The target was a bacterial anaerobic ribonucleoside-triphosphate reductase activating protein, or possibly one domain of it. Its site consisted mostly of loops, bordered by a strand and a helix, and the binder was a 63-residue miniprotein.

Target sequence: MIIGGFHPLSLSDFPETPAAVLFLQGCNWQCRYCHNQELIPRKAQGPALDYATILECLRARDKILRGVVFTGGEPTLHNDLQQYMVRVKKLGLRIKLDSNGSHPRRLRSLVQSGVLDYIAMDIKAPLDKYEMITGTRVKKEDILESIDIISTSGIKHQFRTTWPTELLTQGDIEEIRSFLPARSPYVLQKCRR

Starting binder: MTNEELVEEALDIIREAQRMNGYVPNAEEVAALMRYLARLSGDDAIIDLFEERFEEFLEEISQ

Predicted complex (target, then binder):
């Protein structure tokens, strides 16, 4: 697992949970409105962050911090992700996963392990427009499978879209709503100016 | 832990995040943290203490 960034505190990334944020290096997509473009390359882009040092920082803050967000590029690219999450869990911290949902089998394995306390999955576009937004061919069946895995998992979750109004219309947003489970929260995020 | 100890631990994390990333909580984030601290401590007096110490932090970084 390659760590591309670390924020010692977020009050907004994990609902109702003061959390640290781990940004994992590498993504399988090249999304046009990616907020973390420096995390797309699969190689480290600077000095490697030491996970043992991060765990000690988390332990030292255990009266305030209650969770860790695994985000970045795409955390599910890392075959050893679960092992790292287990070490955080042993500190008594809750785990949120941010994912693009491109690897339903890996997502299912993480869900089944019981390590996850919250999942946010990005919904980039209506299924027919995924390649336009992601810059990558995307298997629509994998996205739908990941939605089903998350929505039936019993884990707290949300689906979310960063809405680029130059590329996606209100009709596109309604189309996204139409294929999401009615019982699952859906959040529209404002684009950066 | 006392109210003072909880507030100081919260501010130490905020100082570290500011040093590392330039992070300063906005008004909504501060309100959420104060509600969280009140739940942890069981004492709403922690809110006033945090507000006082957070104002001091903002003055420190405004130089």
């Amino acid at each position: 697992m390659i760590i591309g960034g670390f924020h010692p505190l977020s009050l907004s990334d994990f609902p109702e949970t003061p959390a640290a944020v781990l940004f994992l290096q590498g993504c399988n997509w090249q999304c046009r409105y990616c907020h973390n473009q420096e995390l797309i390359p699969r190689k480290a882009q600077g000095p490697a962050l030491d996970y043992a040092t991060i765990l000690e920082c988390l332990r030292a803050r255990d009266k305030i911090l209650r969770g860790v967000v695994f985000t970045g590029g795409e955390p599910t690219l890392h075959n050893d992700l679960q092992q790292y999450m287990v070490r955080v869990k042993k500190l008594g911290l809750r785990i949120k996963l941010d994912s693009n949902g491109s690897h339903p089998r890996r997502l299912r394995s993480l869900v089944q392990s019981g390590v996850l306390d919250y999942i946010a999955m990005d919904i980039k576009a209506p299924l027919d427009k995924y390649e336009m937004i992601t810059g990558t061919r995307v298997k629509k069946e994998d996205i739908l499978e990941s939605i089903d895995i998350i929505s039936t998992s019993g884990i707290k979750h949300q689906f979310r879209t960063t809405w680029p109004t130059e590329l996606l219309t209100q009709g596109d947003i309604e189309e996204i709503r139409s294929f999401l489970p009615a019982r699952s929260p859906y959040v529209l995020q404002k684009c950066r100016r | 832990m006392t109210n003072e100890e909880l507030v100081e631990e919260a501010l130490d994390i905020i100082r570290e995040a500011q040093r590392m990333n330039g992070y300063v909580p906005n008004a909504e984030e501060v309100a959420a943290l104060m509600r969280y601290l009140a739940r942890l401590s069981g004492d709403d007096a922690i809110i006033d203490l945090f507000e006082e110490r957070f104002e001091e932090f903002l003055e420190e970084i405004s130089q």

Every structure and binding effect described here was computed, not measured. Each mutant was built from, and compared with, the incumbent, the best design up to that point.

The first mutant changed M to E at position 1, P to K at position 25 and E to R at position 29. Binder M1 had rested on target K63, P25 and E29 on target L11, and E29 had also hydrogen-bonded to target S12. The calculation strongly disfavored the set. No reliable binding arrangement emerged, so no mutation could be singled out, though two long cationic side chains may have suited the greasy L11 poorly.

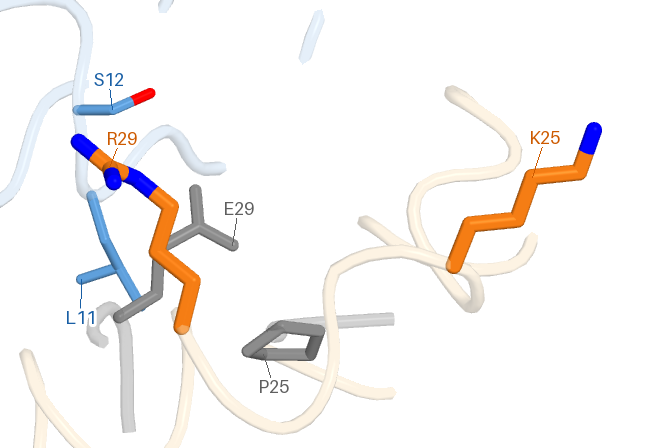
E to R at position 29 and P to K at position 25, overlaid on the earlier pose near target L11 and S12, with old side chains gray, new ones orange and target residues blue. The close-ups each come from a single predicted structure, whose polar contacts are dashed; the text counts only contacts that most of the models share.

Next came E to R at position 9, E to D at position 16 and L to Q at position 37. Binder E9 had lain against target R61, K63 and I64, close to the like-charged D62; E16 had touched target P8, and L37 had grazed I64. These changes were predicted to be harmful. R9 and D16 formed salt bridges with target D62 and R61, respectively, but binder Y36 lost hold of I64 and E29 lost its hydrogen bond to S12. The new charge pairs apparently could not offset those losses.

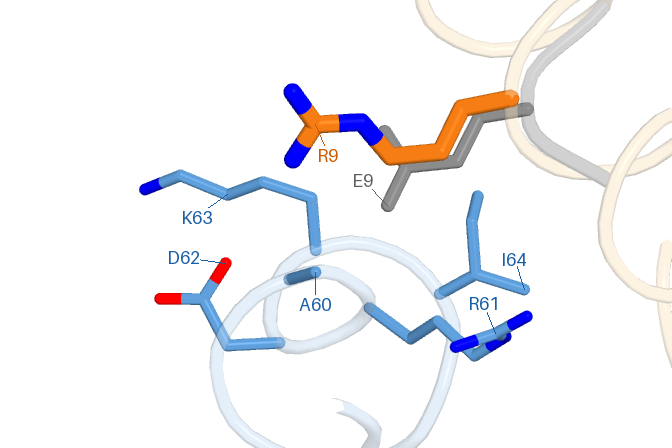
E to R at position 9, beside target R61, D62, K63 and I64.

Another mutant combined L to D at position 6 with P to L at position 25, where the old residues had brushed target K63 and I64 and rested on target L11, respectively. It was heavily disfavored, and no dependable pose was found. Both mutants lacking P25 had fared this way, hinting that its rigid ring shaped the binder's loop, but neither isolated it.

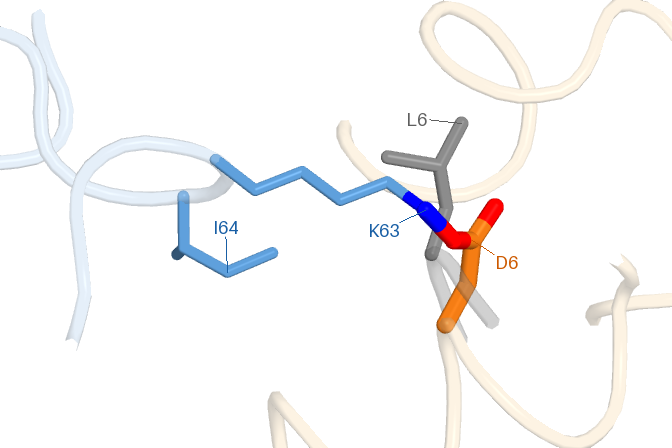
L to D at position 6, near target K63 and I64.

L to Y at position 6, at the fringe of target K63 and I64, was paired with M to S at position 20, which had covered target P8. The calculation disfavored the pair. Y6 remained peripheral, the short S20 hardly reached P8, and binder Y36 slipped off I64. Reduced nonpolar contact was a plausible cause.

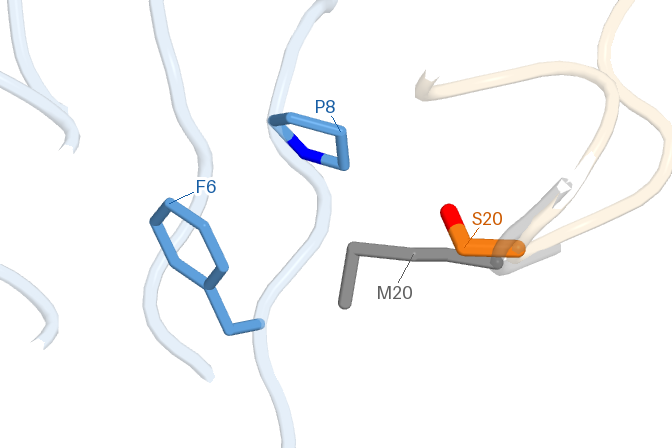
M to S at position 20, near target F6 and P8.

I to L at position 13, in the binder's first helix, altered a residue nestled among target P8, L9, R61 and I64. This was predicted to be very helpful, and the mutant became the incumbent. L13 kept those neighbors and reached target L65, while binder Y23 settled on L9 and E29 on S12. Leucine branches farther from the backbone than isoleucine and favors helices more, so it probably fitted this hydrophobic patch better.

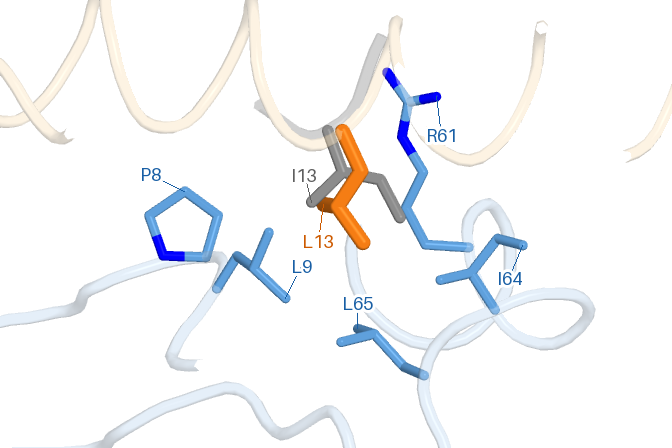
I to L at position 13, among target P8, L9, R61, I64 and L65.

L to M at position 6 replaced a residue only lightly touching target K63 and I64. The prediction was that it did harm. M6 merely grazed I64, a difference too small to explain the result.

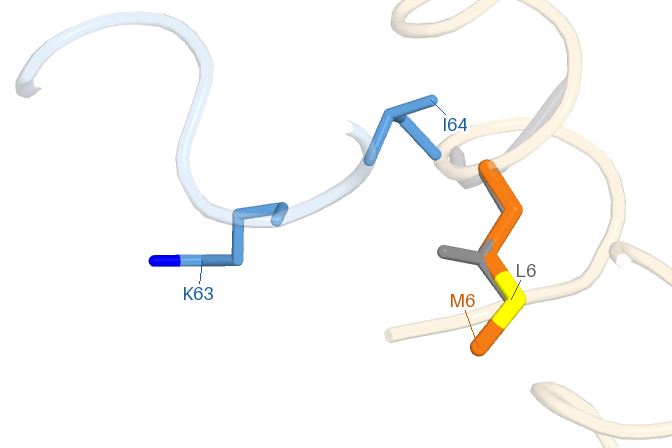
L to M at position 6, near target K63 and I64.

In the second helix, Y to F at position 36 accompanied L to E at position 40. Binder Y36 had lain on target P18, I64 and R66, hydrogen-bonding to R66 and the I64 backbone, while L40 had skimmed K63 and R66. The calculation favored this mutant, which took over as incumbent. F36 kept the packing without the hydrogen bonds, E40 paired with target R66, and binder R35 and R39 paired with target E16. The ring seemed to matter more than its hydroxyl, though either mutation could have supplied the gain.

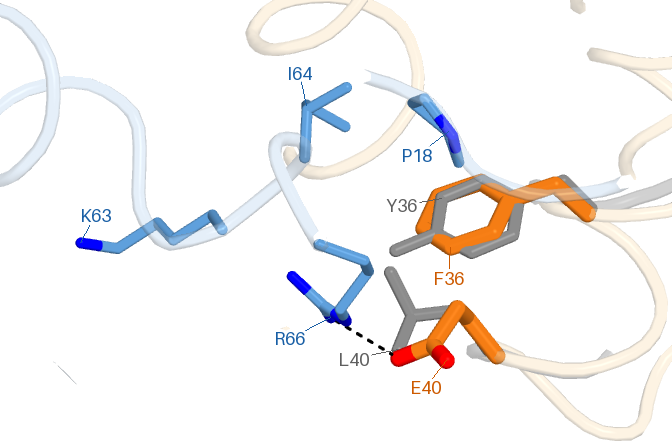
Y to F at position 36 and L to E at position 40, by target P18, K63, I64 and R66.

E to L at position 16 replaced a glutamate that, in this incumbent, touched target P8 and formed a salt bridge with R61. It was predicted to be harmless but no help, and was not kept. L16 retained only the P8 contact, suggesting that the salt bridge was worth little.

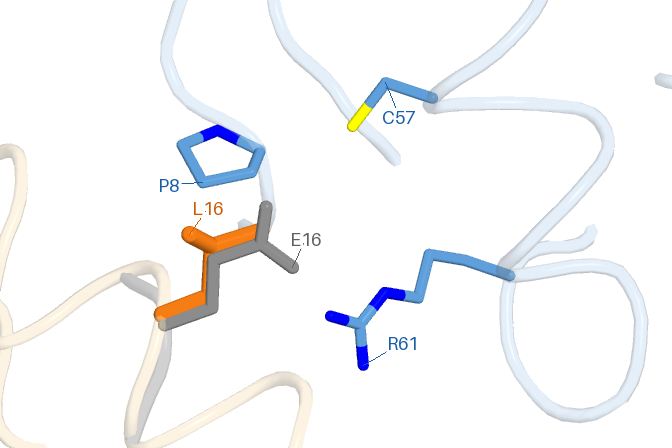
E to L at position 16, near target P8, C57 and R61.

The same glutamate underwent E to Y at position 16, together with F to W at position 36, whose ring had sat on target P18, I64 and R66. The calculation was indifferent, and the incumbent stayed. Y16 lay against target P8 and R61, and W36 kept its predecessor's partners. Binder M20 gained target F6, but N21 left H7 and Y23 lost a hydrogen bond to the L11 backbone, so gains and losses may have canceled.

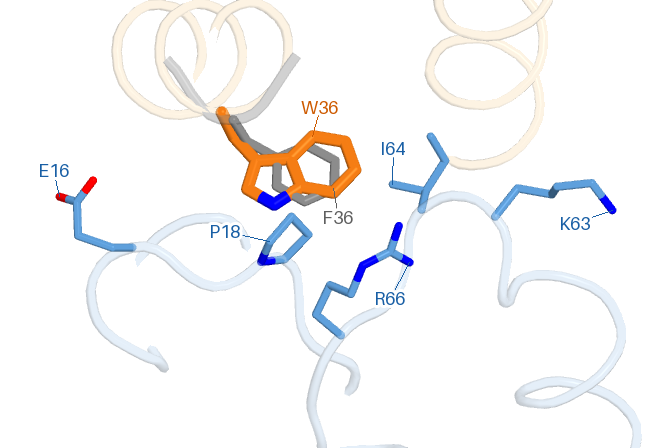
F to W at position 36, with target E16, P18, K63, I64 and R66.

E to Q at position 9 removed the charge from a residue leaning on target K63 and I64. The predicted effect was neutral, so E9 remained. Q9 made the same contacts, which evidently did not require a charge.

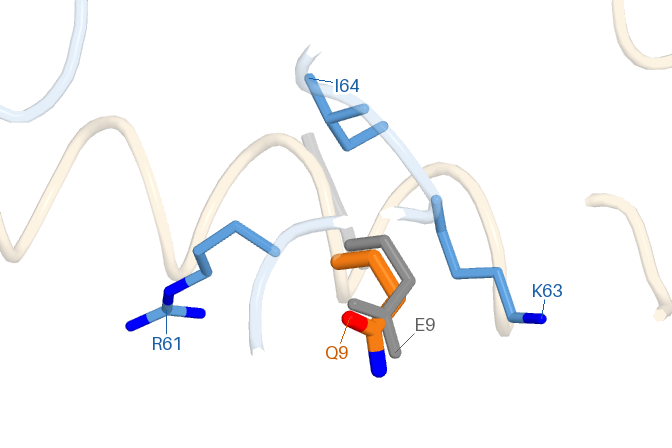
E to Q at position 9, beside target R61, K63 and I64.

A to E at position 31 involved a residue with no lasting target contact. It too was predicted to be harmless, without displacing the incumbent. E31 likewise found no partner, presumably because it faced solvent.

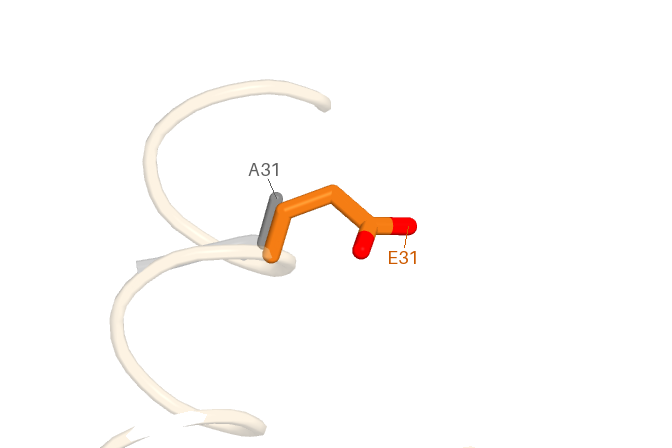
A to E at position 31, with no target residue close enough to draw.

One mutant joined E to D at position 9, Y to I at position 23 and A to K at position 32. Binder E9 had touched target K63 and I64, Y23 had lain on L9 and hydrogen-bonded to the L11 backbone, and A32 had scarcely reached L11. The combination was disfavored. D9 kept only I64, I23 shifted to target H7, and binder R35 and R39 lost their salt bridges to target E16. K32 made its own hydrogen bond to the L11 backbone, which apparently did not compensate.

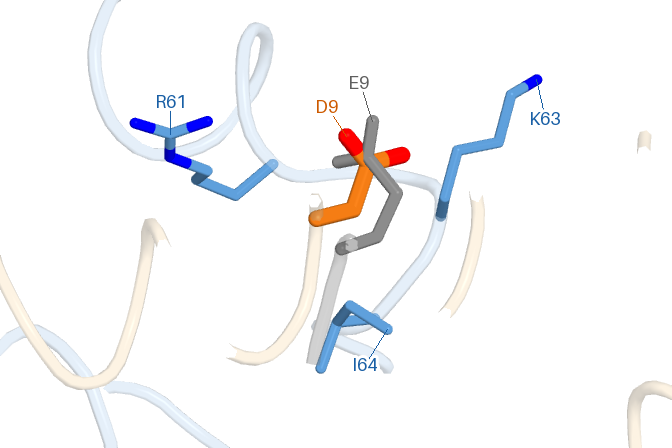
E to D at position 9, near target R61, K63 and I64.

L to Y at position 13, A to F at position 32 and L to F at position 33 were then tried together. Binder L13 had occupied the patch between target P8 and L65, L33 had rested on target L11, and A32 had just brushed it. The trio was predicted to be helpful and became the incumbent. Y13 kept the leucine's partners and hydrogen-bonded to the P8 backbone. F32 spread across target L11, E16, T17 and P18, and F33 spanned L11 and I64. Binder E9 and D12 also paired with target R61. The rings probably covered surface that smaller residues had left exposed.

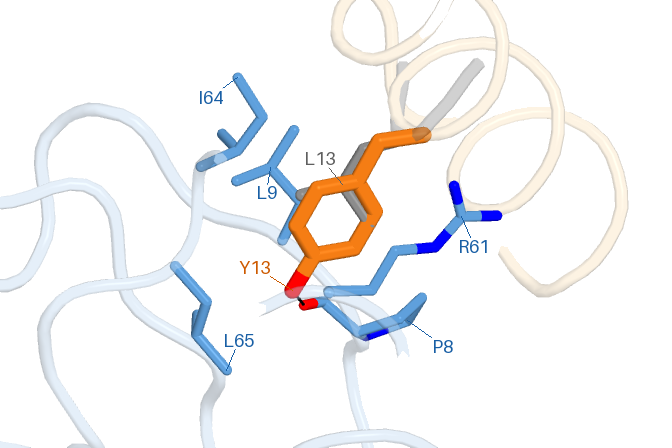
L to Y at position 13, among target P8, L9, R61, I64 and L65.

Y to L at position 13 reversed one of those mutations, alongside Q to N at position 18. Binder Y13 had bonded to the target P8 backbone, whereas Q18 had no steady partner. The calculation saw little difference, and the incumbent stood. L13 packed against the same residues, while that hydrogen bond and the salt bridges from binder E9 and D12 disappeared. This suggested that the earlier gain had come mainly from one or both phenylalanines.

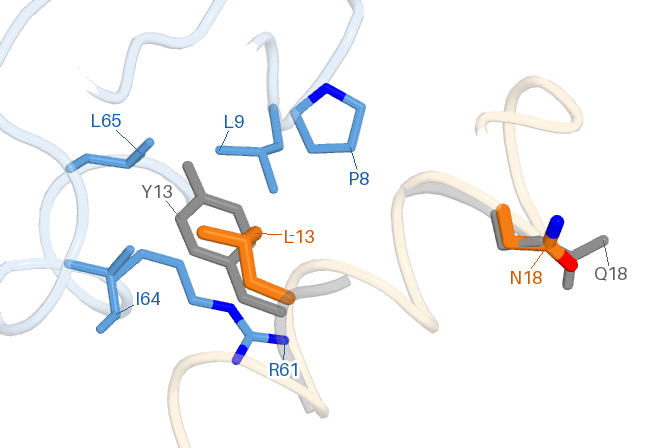
Y to L at position 13 and Q to N at position 18, shown with target P8, L9, R61, I64 and L65.

A to E at position 27 and A to E at position 31, both lacking steady target contacts, were combined with E to L at position 40, which had paired with target R66. The predicted effect was negligible, and none was retained. Neither new glutamate engaged the target, and L40 only skimmed K63, I64 and R66. The salt bridge thus appeared dispensable in this background.

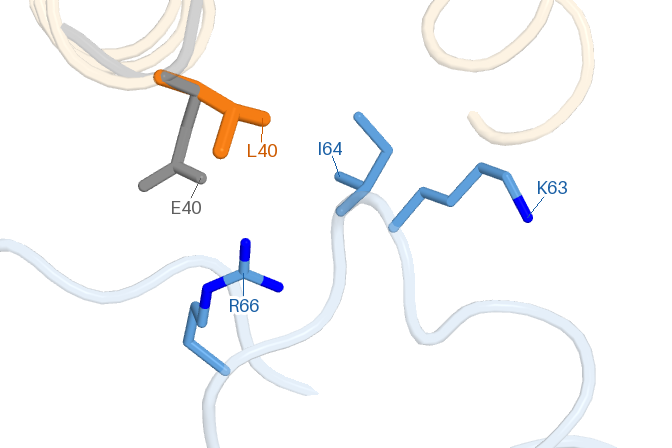
E to L at position 40, near target K63, I64 and R66.

The best design overall carried Y13, F32, F33, F36 and E40. The calculation favored it strongly over the start and modelled its interface with confidence.

Final binder: MTNEELVEEALDYIREAQRMNGYVPNAEEVAFFMRFLARESGDDAIIDLFEERFEEFLEEISQ

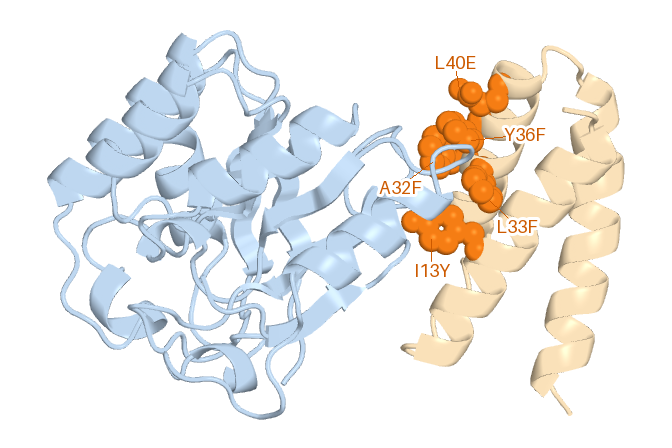
The final complex, with the target pale blue, the binder pale orange and side chains differing from the start as orange spheres.

For this target, the predictions favored broad nonpolar coverage. Binder position 13 did best with leucine or tyrosine against target P8, L9, R61, I64 and L65. Aromatic rings at positions 32, 33 and 36 suited the surface formed by target L11, P18 and I64, although their separate contributions were unresolved. Salt bridges to target R61 and R66 appeared optional, and position 31 tolerated a charge.

The predictions also favored keeping binder L6, and argued against replacing M20, Y23, P25 or E29, which held the target stretch from F6 to S12, though those four were only changed in combination. The main thing to avoid appeared to be gaining a charge pair at the cost of existing packing.